The target is a bacterial ferrous iron transporter FeoA-like domain-containing protein.

Target sequence: MQAINLTDLKHGKDAQILEISKTLPGVQEKLIAMGILPGKTISLLHSFPSYVFQIGHSRFAVDHEIASAISIKMLEI

Starting nanobody, numbered sequentially along its chain: QVQLVESVGGLVQPGDSLRLSCAASGPTDSNFASAWFRQVPGKEREFVSHILRRDSTYYADSVEGRFTISRDSAKRTVYLQMNTLAPEDTAAYYCAADPNPFIFEITGDGKLSWGQGTLVTVSS

The two are predicted to dock like this:
């Protein structure tokens, strides 16, 4: 089993958020406040330099460092 | 608390270029997330471009390749260079900022600071 994060997700693929890293001060709280929660399904719309993703009807953008803090599980098929 | 002051827009011809600027004042650092939105009267405000920390940029499909967002952190100013303007680019342009440096919500549900808007008209 290998850990992957949002920077590993391919354009147009879906994933489920597993957790948000607690090692970056303040990041987890700010993402949770925006609804970026474990269990949510995300779709990647754009990668580097600005990772743009969609949850439901909302679109969000983060840089590479923050994207690395979002652990995911691929939704296979 | 953050105040945003946009440059004056203009009336230009198709194919022209125009640069907008947005100067920030108040309690924010030089790495805050900034964005440009635009609105045609009677329609919802639409996303144009953003710039995040480390100059991570993204553009709406309709402007990619023609518009460039940039930042001068020393002047606390964000720019939108608009090239190859077309009549469909006519709109009120708004700059927006989020003191949250980590994540920007493109669909606009977050608590953003907004400029007053500046009109750009591209006539035929």
């Amino acid at each position: 089993m290998q850990a992957i994060n949002l920077t590993d997700l391919k354009h147009g693929k879906d994933a489920q958020i597993l957790e948000i890293s607690k090692t970056l001060p303040g990041v987890q709280e700010k993402l949770i406040a925006m609804g970026i929660l474990p269990g949510k399904t995300i779709s990647l719309l754009h990668s580097f330099p600005s990772y743009v993703f969609q949850i439901g009807h909302s679109r969000f953008a983060v840089d590479h460092e923050i994207a690395s803090a979002i652990s995911i599980k691929m939704l296979e098929i | 608390q953050v105040q945003l002051v946009e440059s004056v827009g203009g009336l230009v011809q198709p194919g022209d270029s125009l640069r907008l600027s947005c100067a920030a004042s108040g309690p924010t650092d030089s790495n805050f997330a900034s964005a440009w939105f635009r609105q045609v009267p009677g329609k919802e405000r639409e996303f144009v471009s953003h710039i995040l920390r480390r100059d991570s940029t993204y553009y709406a499909d309709s402007v990619e390749g023609r518009f460039t967002i940039s930042r001068d952190s020393a002047k606390r100013t964000v720019y939108l260079q608009m090239n190859t303007l077309a009549p469909e680019d006519t709109a009120a342009y708004y700059c927006a900022a989020d003191p949250n440096p980590f994540i920007f919500e493109i669909t606009g549900d977050g608590k953003l600071s907004w400029g007053q808007g500046t009109l750009v008209t591209v006539s035929s």

Every structure and binding outcome here is computed rather than measured.

Problem: The first trial replaces I with V at position 103 and G with N at position 110, both in the binder's CDR3 loop. What happens?

Solution: Predicted affinity is higher, and both replacements enter the baseline, the best design so far. The smaller V103 keeps the target's hydrophobic L31, M34, F60 and V62 but loses I36. Position 110 makes no lasting contact either way, so the contacts leave the gain unexplained.

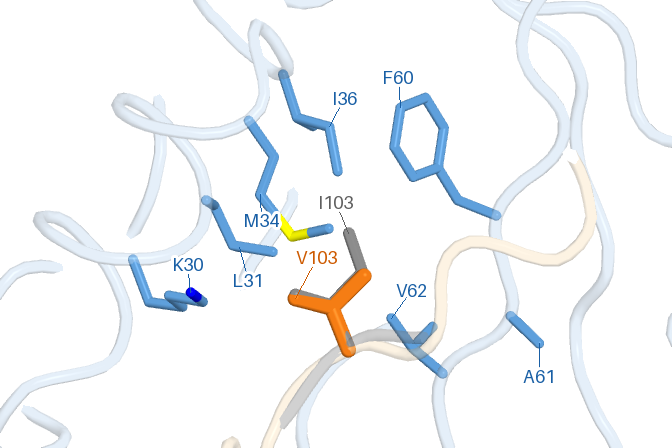
I to V at position 103 near target L31, M34 and V62, with the old side chain gray, the new orange and target residues blue. In every panel, a dashed line is a polar contact in that particular model; the description keeps to bonds found in a majority of the models.

Problem: What follows from H to A at position 50, in CDR2, with F to Q at position 102, in CDR3?

Solution: Predicted affinity is far lower. In the baseline, H50 hydrogen-bonds to target S50, and F102 lies against target G26, V27, K30 and I66. The variant cannot be placed reliably, and neither replacement can be singled out.

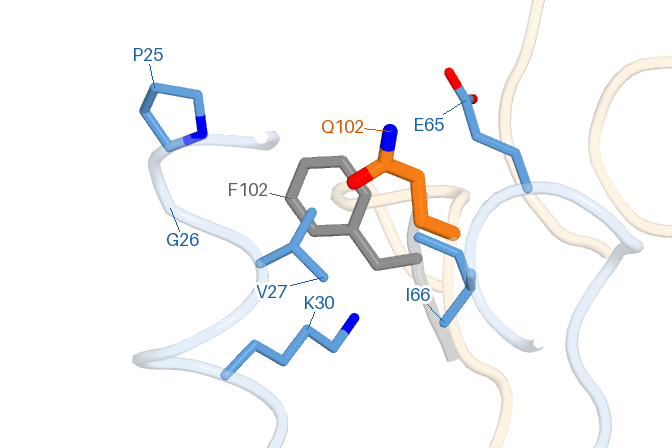
F to Q at position 102 near target V27, K30 and I66.

Problem: How about H to F at position 50 with E to P at position 105, in CDR3?

Solution: The pair lowers predicted affinity. Both new residues still touch the target, but the hydrogen bonds from H50 to target S50 and from E105 to target S58 disappear, which may explain the cost.

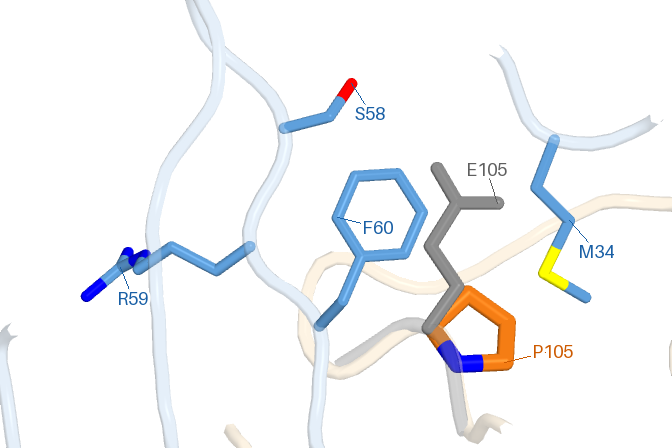
E to P at position 105 near target M34, S58 and F60.

Problem: Within CDR2, what do R to N at position 54 and Y to S at position 58 do?

Solution: Predicted affinity falls sharply. The pair removes R54's salt bridge to target E65 and Y58's ring against target H46 and V52. No dependable pose emerges.

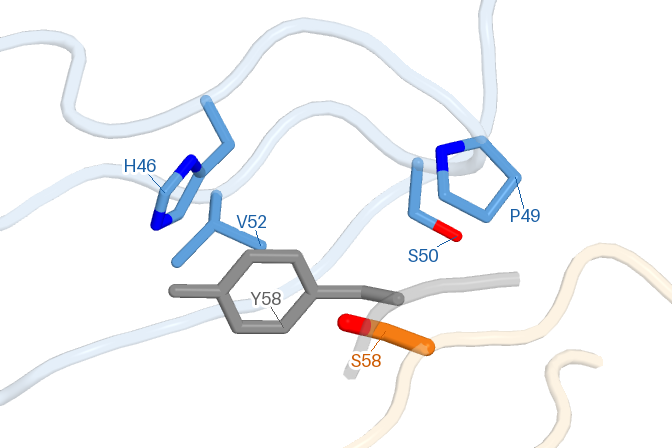
Y to S at position 58 near target H46 and V52.

Problem: What does V to E at position 103 do alone?

Solution: Predicted affinity is much lower, and the binding arrangement is uncertain. V103 sits among target L31, M34, F60 and V62, where burying a charge is probably costly.

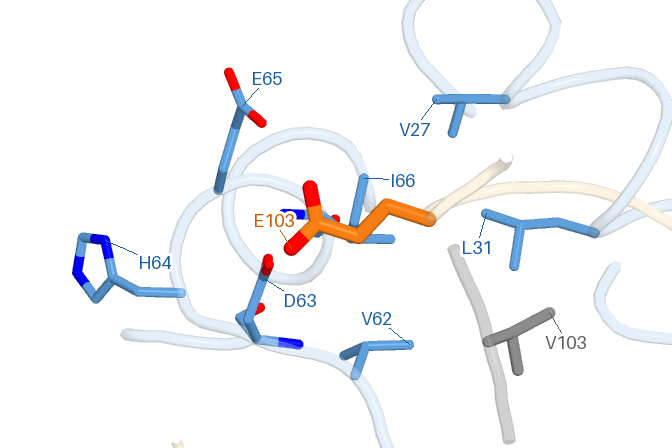
V to E at position 103, laid onto the baseline's pose, near target V27, L31 and V62.

Problem: And F to S at position 102?

Solution: Predicted affinity is lower. Serine gains hydrogen bonds to target D63 and still touches I66, but leaves G26, V27 and K30. Binder E105 also loses its bond to target S58. The new polar contacts apparently cannot repay the lost packing.

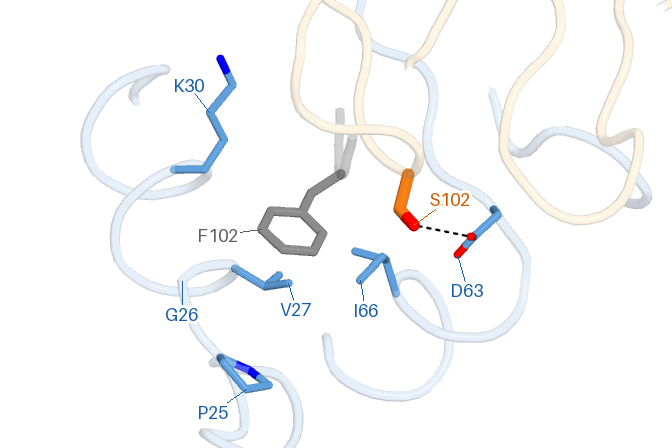
F to S at position 102 near target V27, D63 and I66.

Problem: How does R to Y at position 54 fare with Y to S at position 58?

Solution: Predicted affinity drops a long way. Y54 only grazes target D63 and E65, without the old salt bridge. The binder's S58 loses target H46 and hardly reaches V52. Either loss could matter.

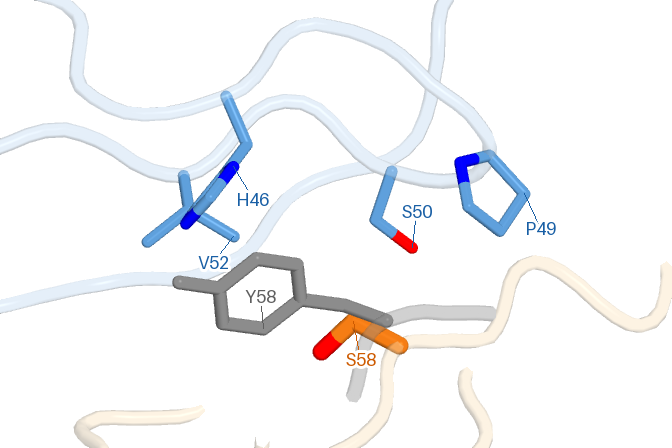
Y to S at position 58 near target H46, P49, S50 and V52.

Problem: In CDR3, what comes of N to H at position 100 with F to G at position 104?

Solution: The result is far lower predicted affinity. Baseline N100 touches target K30, while F104 makes a backbone hydrogen bond with target A61. The variant's pose is too uncertain to show what survives.

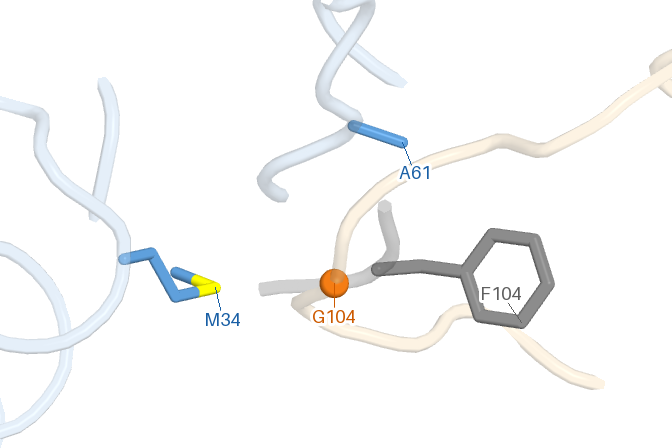
F to G at position 104 near target M34 and A61.

Problem: What about R to L at position 54 with F to H at position 104?

Solution: Predicted affinity is again much lower, with no trustworthy pose. Leucine cannot keep the salt bridge to target E65. Histidine could in principle keep the backbone bond to target A61, so its share is unclear.

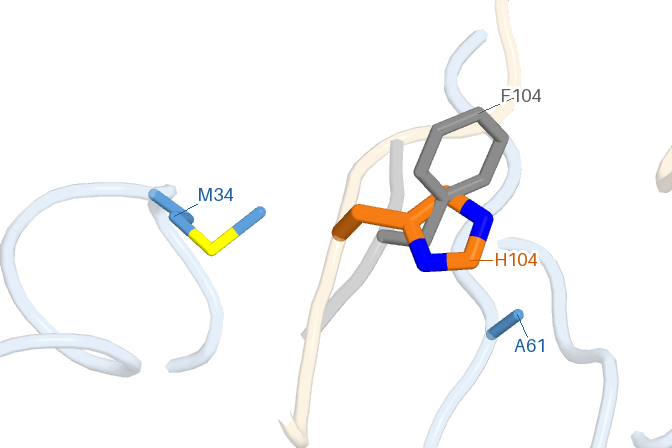
F to H at position 104 near target M34 and A61.

Problem: What is the effect of Y to R at position 58?

Solution: It lowers predicted affinity greatly. Arginine still touches target H46 and V52, though binder S56 stops resting against target S50. This patch seems to prefer an aromatic ring to a flexible, charged chain.

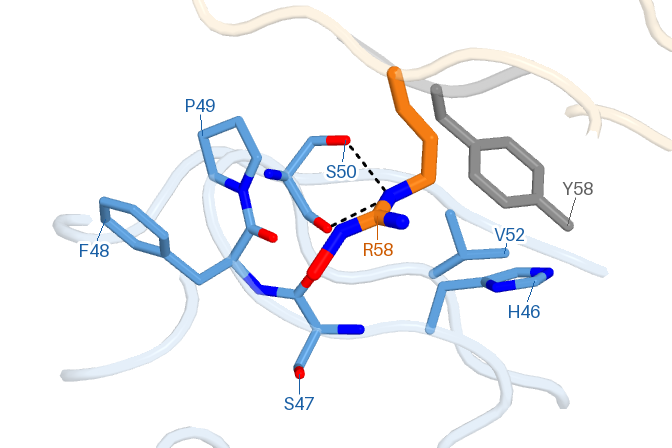
Y to R at position 58 near target H46, S50 and V52.

Problem: How does F to G at position 104 fare by itself?

Solution: Predicted affinity is far lower, and no clear pose results. F104 bonds to target A61 through its backbone, which glycine also offers. A side chain may be needed to hold the loop in shape for that bond.

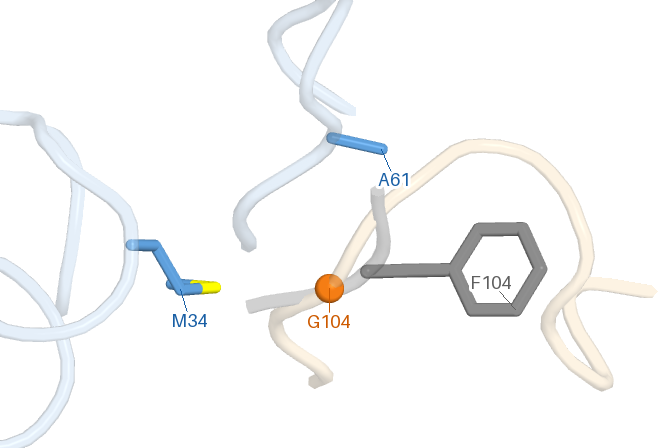
F to G at position 104 beside target M34 and A61.

Problem: What if L to F at position 52, in CDR2, accompanies I to E at position 106, in CDR3?

Solution: Predicted affinity falls steeply. F52 still meets target A61 and V62. E106 keeps the backbone bond to target R59 and adds a salt bridge there, but gives up packing against target V52 and R59. Binder H50 also loses target S50, and binder R53 its bridge to target D63. These losses plausibly outweigh the new charge pair.

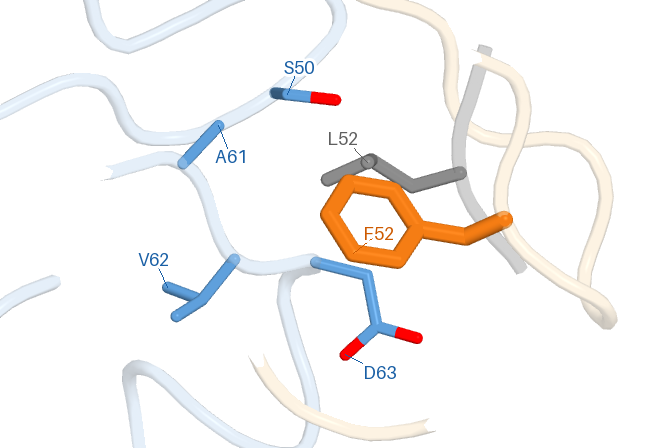
L to F at position 52 near target A61 and V62.

Problem: What does N to D at position 100 bring?

Solution: Predicted affinity is essentially unchanged, so the baseline keeps N100. Aspartate adds a salt bridge to the existing contact with target K30, while binder F102 loses target G26. The attraction may only offset the cost of shedding water.

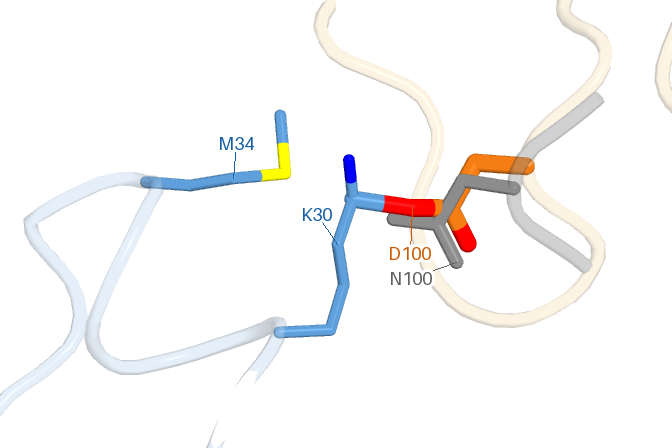
N to D at position 100 near target K30 and M34.

Problem: How do Y to V at position 58 and F to Y at position 104 fare together?

Solution: They give much lower predicted affinity and no reliable pose. Losing the ring against target H46 and V52 fits the earlier trials at position 58, but the added hydroxyl at position 104, whose backbone meets target A61, may also contribute.

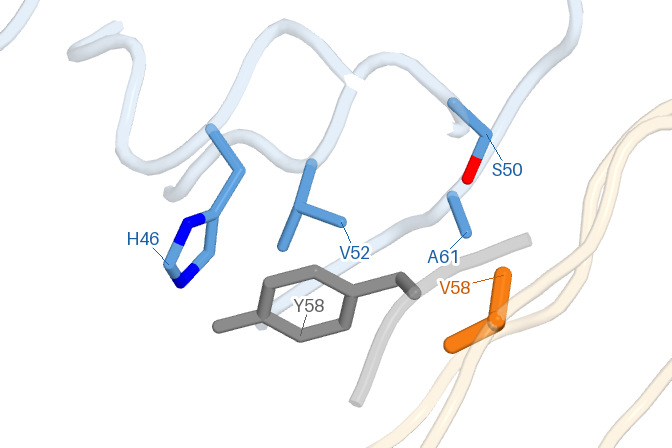
Y to V at position 58 near target H46 and V52.

Problem: What happens with F to I at position 104?

Solution: Predicted affinity is higher, and I104 joins the baseline. The backbone bond to target A61 persists. Binder D98 gains a salt bridge to target K30, V103 reaches that same lysine, and H50 meets target A61, while some packing on target G26, M34 and F60 goes. The branched side chain may seat the loop more favorably.

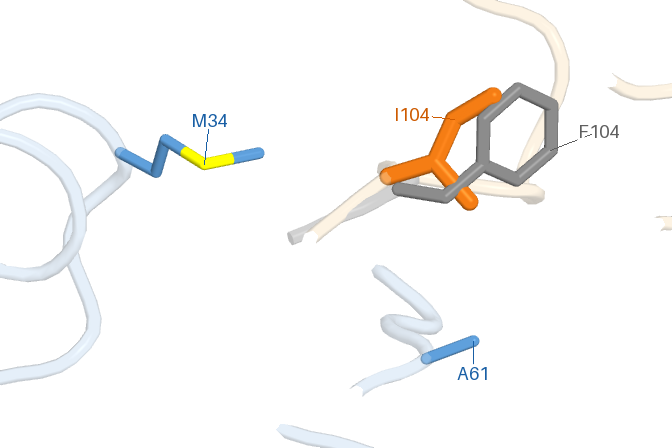
F to I at position 104 near target M34 and A61.

Problem: What does H to A at position 50 do on its own?

Solution: Predicted affinity goes down. Alanine loses the hydrogen bond to target S50 and the packing on S50 and A61. Histidine probably suits this spot by offering both reach and polarity.

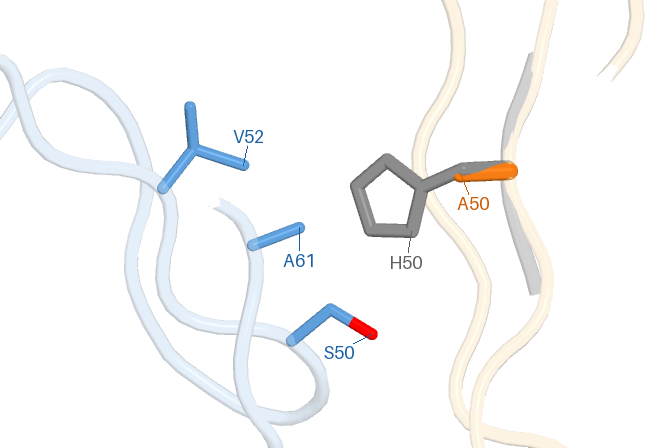
H to A at position 50 near target S50 and A61.

Problem: What results from R to Y at position 54 with E to D at position 105?

Solution: Predicted affinity rises, and the baseline takes both. Y54 trades the salt bridge with target E65 for a hydrogen bond and leans on target D63. The shorter D105 keeps target F60 but loses the bond to target S58. Neither earns sole credit, though the result suggests that serine at position 58 drove Y54's earlier poor showing.

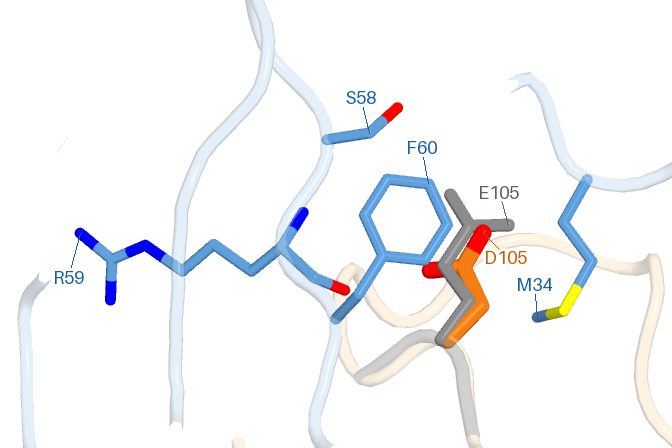
E to D at position 105 near target S58 and F60.

Problem: What about R to Y at position 53, in CDR2, with F to L at position 102?

Solution: Predicted affinity is far lower. Y53 exchanges salt bridges to target D63 and E65 for a backbone hydrogen bond to D63. L102 retains target V27, K30 and I66, but binder D98 and V103 lose K30. The lost charge pairs are a plausible cause, though the replacements are not separated.

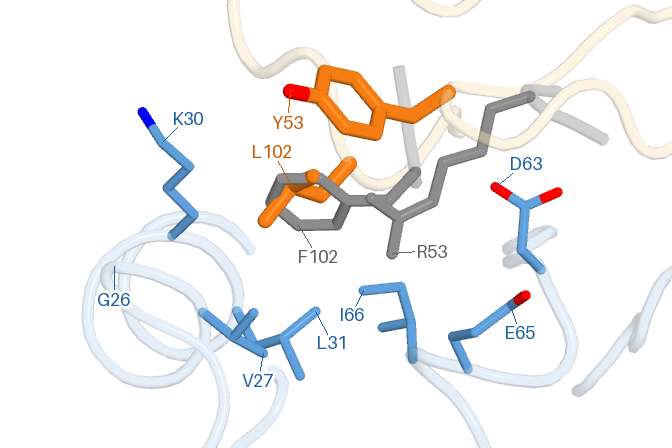
F to L at position 102 and R to Y at position 53 near target V27, K30, D63 and E65.

The best design carries V103, N110, I104, Y54 and D105. Its modelled interface is confident, and its predicted affinity is far higher than the starting nanobody's.

Final sequence: QVQLVESVGGLVQPGDSLRLSCAASGPTDSNFASAWFRQVPGKEREFVSHILRYDSTYYADSVEGRFTISRDSAKRTVYLQMNTLAPEDTAAYYCAADPNPFVIDITGDNKLSWGQGTLVTVSS

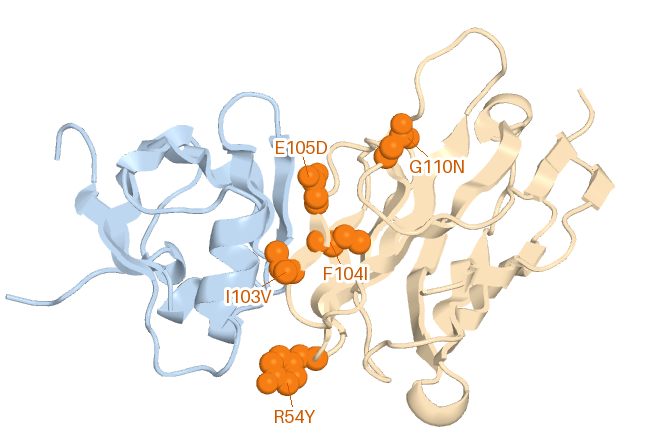
The final complex, with the target pale blue, the binder pale orange and side chains that differ from the start as orange spheres.

The predictions favor a binder whose CDR3 covers the target's hydrophobic face: a bulky F102 against target V27, K30 and I66, and a compact, nonpolar V103 against target L31, M34 and V62. Binder I104 and I106 make backbone hydrogen bonds to the target strand at A61 and R59, and isoleucine is the best residue tried at position 104. In CDR2, the predictions favor a hydrogen-bonding H50 at target S50, an aromatic Y58 against target H46 and V52, and probably a positive R53 facing target D63 and E65. Binder Y54 and D105 are supported only as a pair.

They argue against a negative charge at binder position 103, glycine at 104, serine at 102, alanine at 50 and loss of the ring at 58. An extra salt bridge alone is no assurance of higher predicted affinity.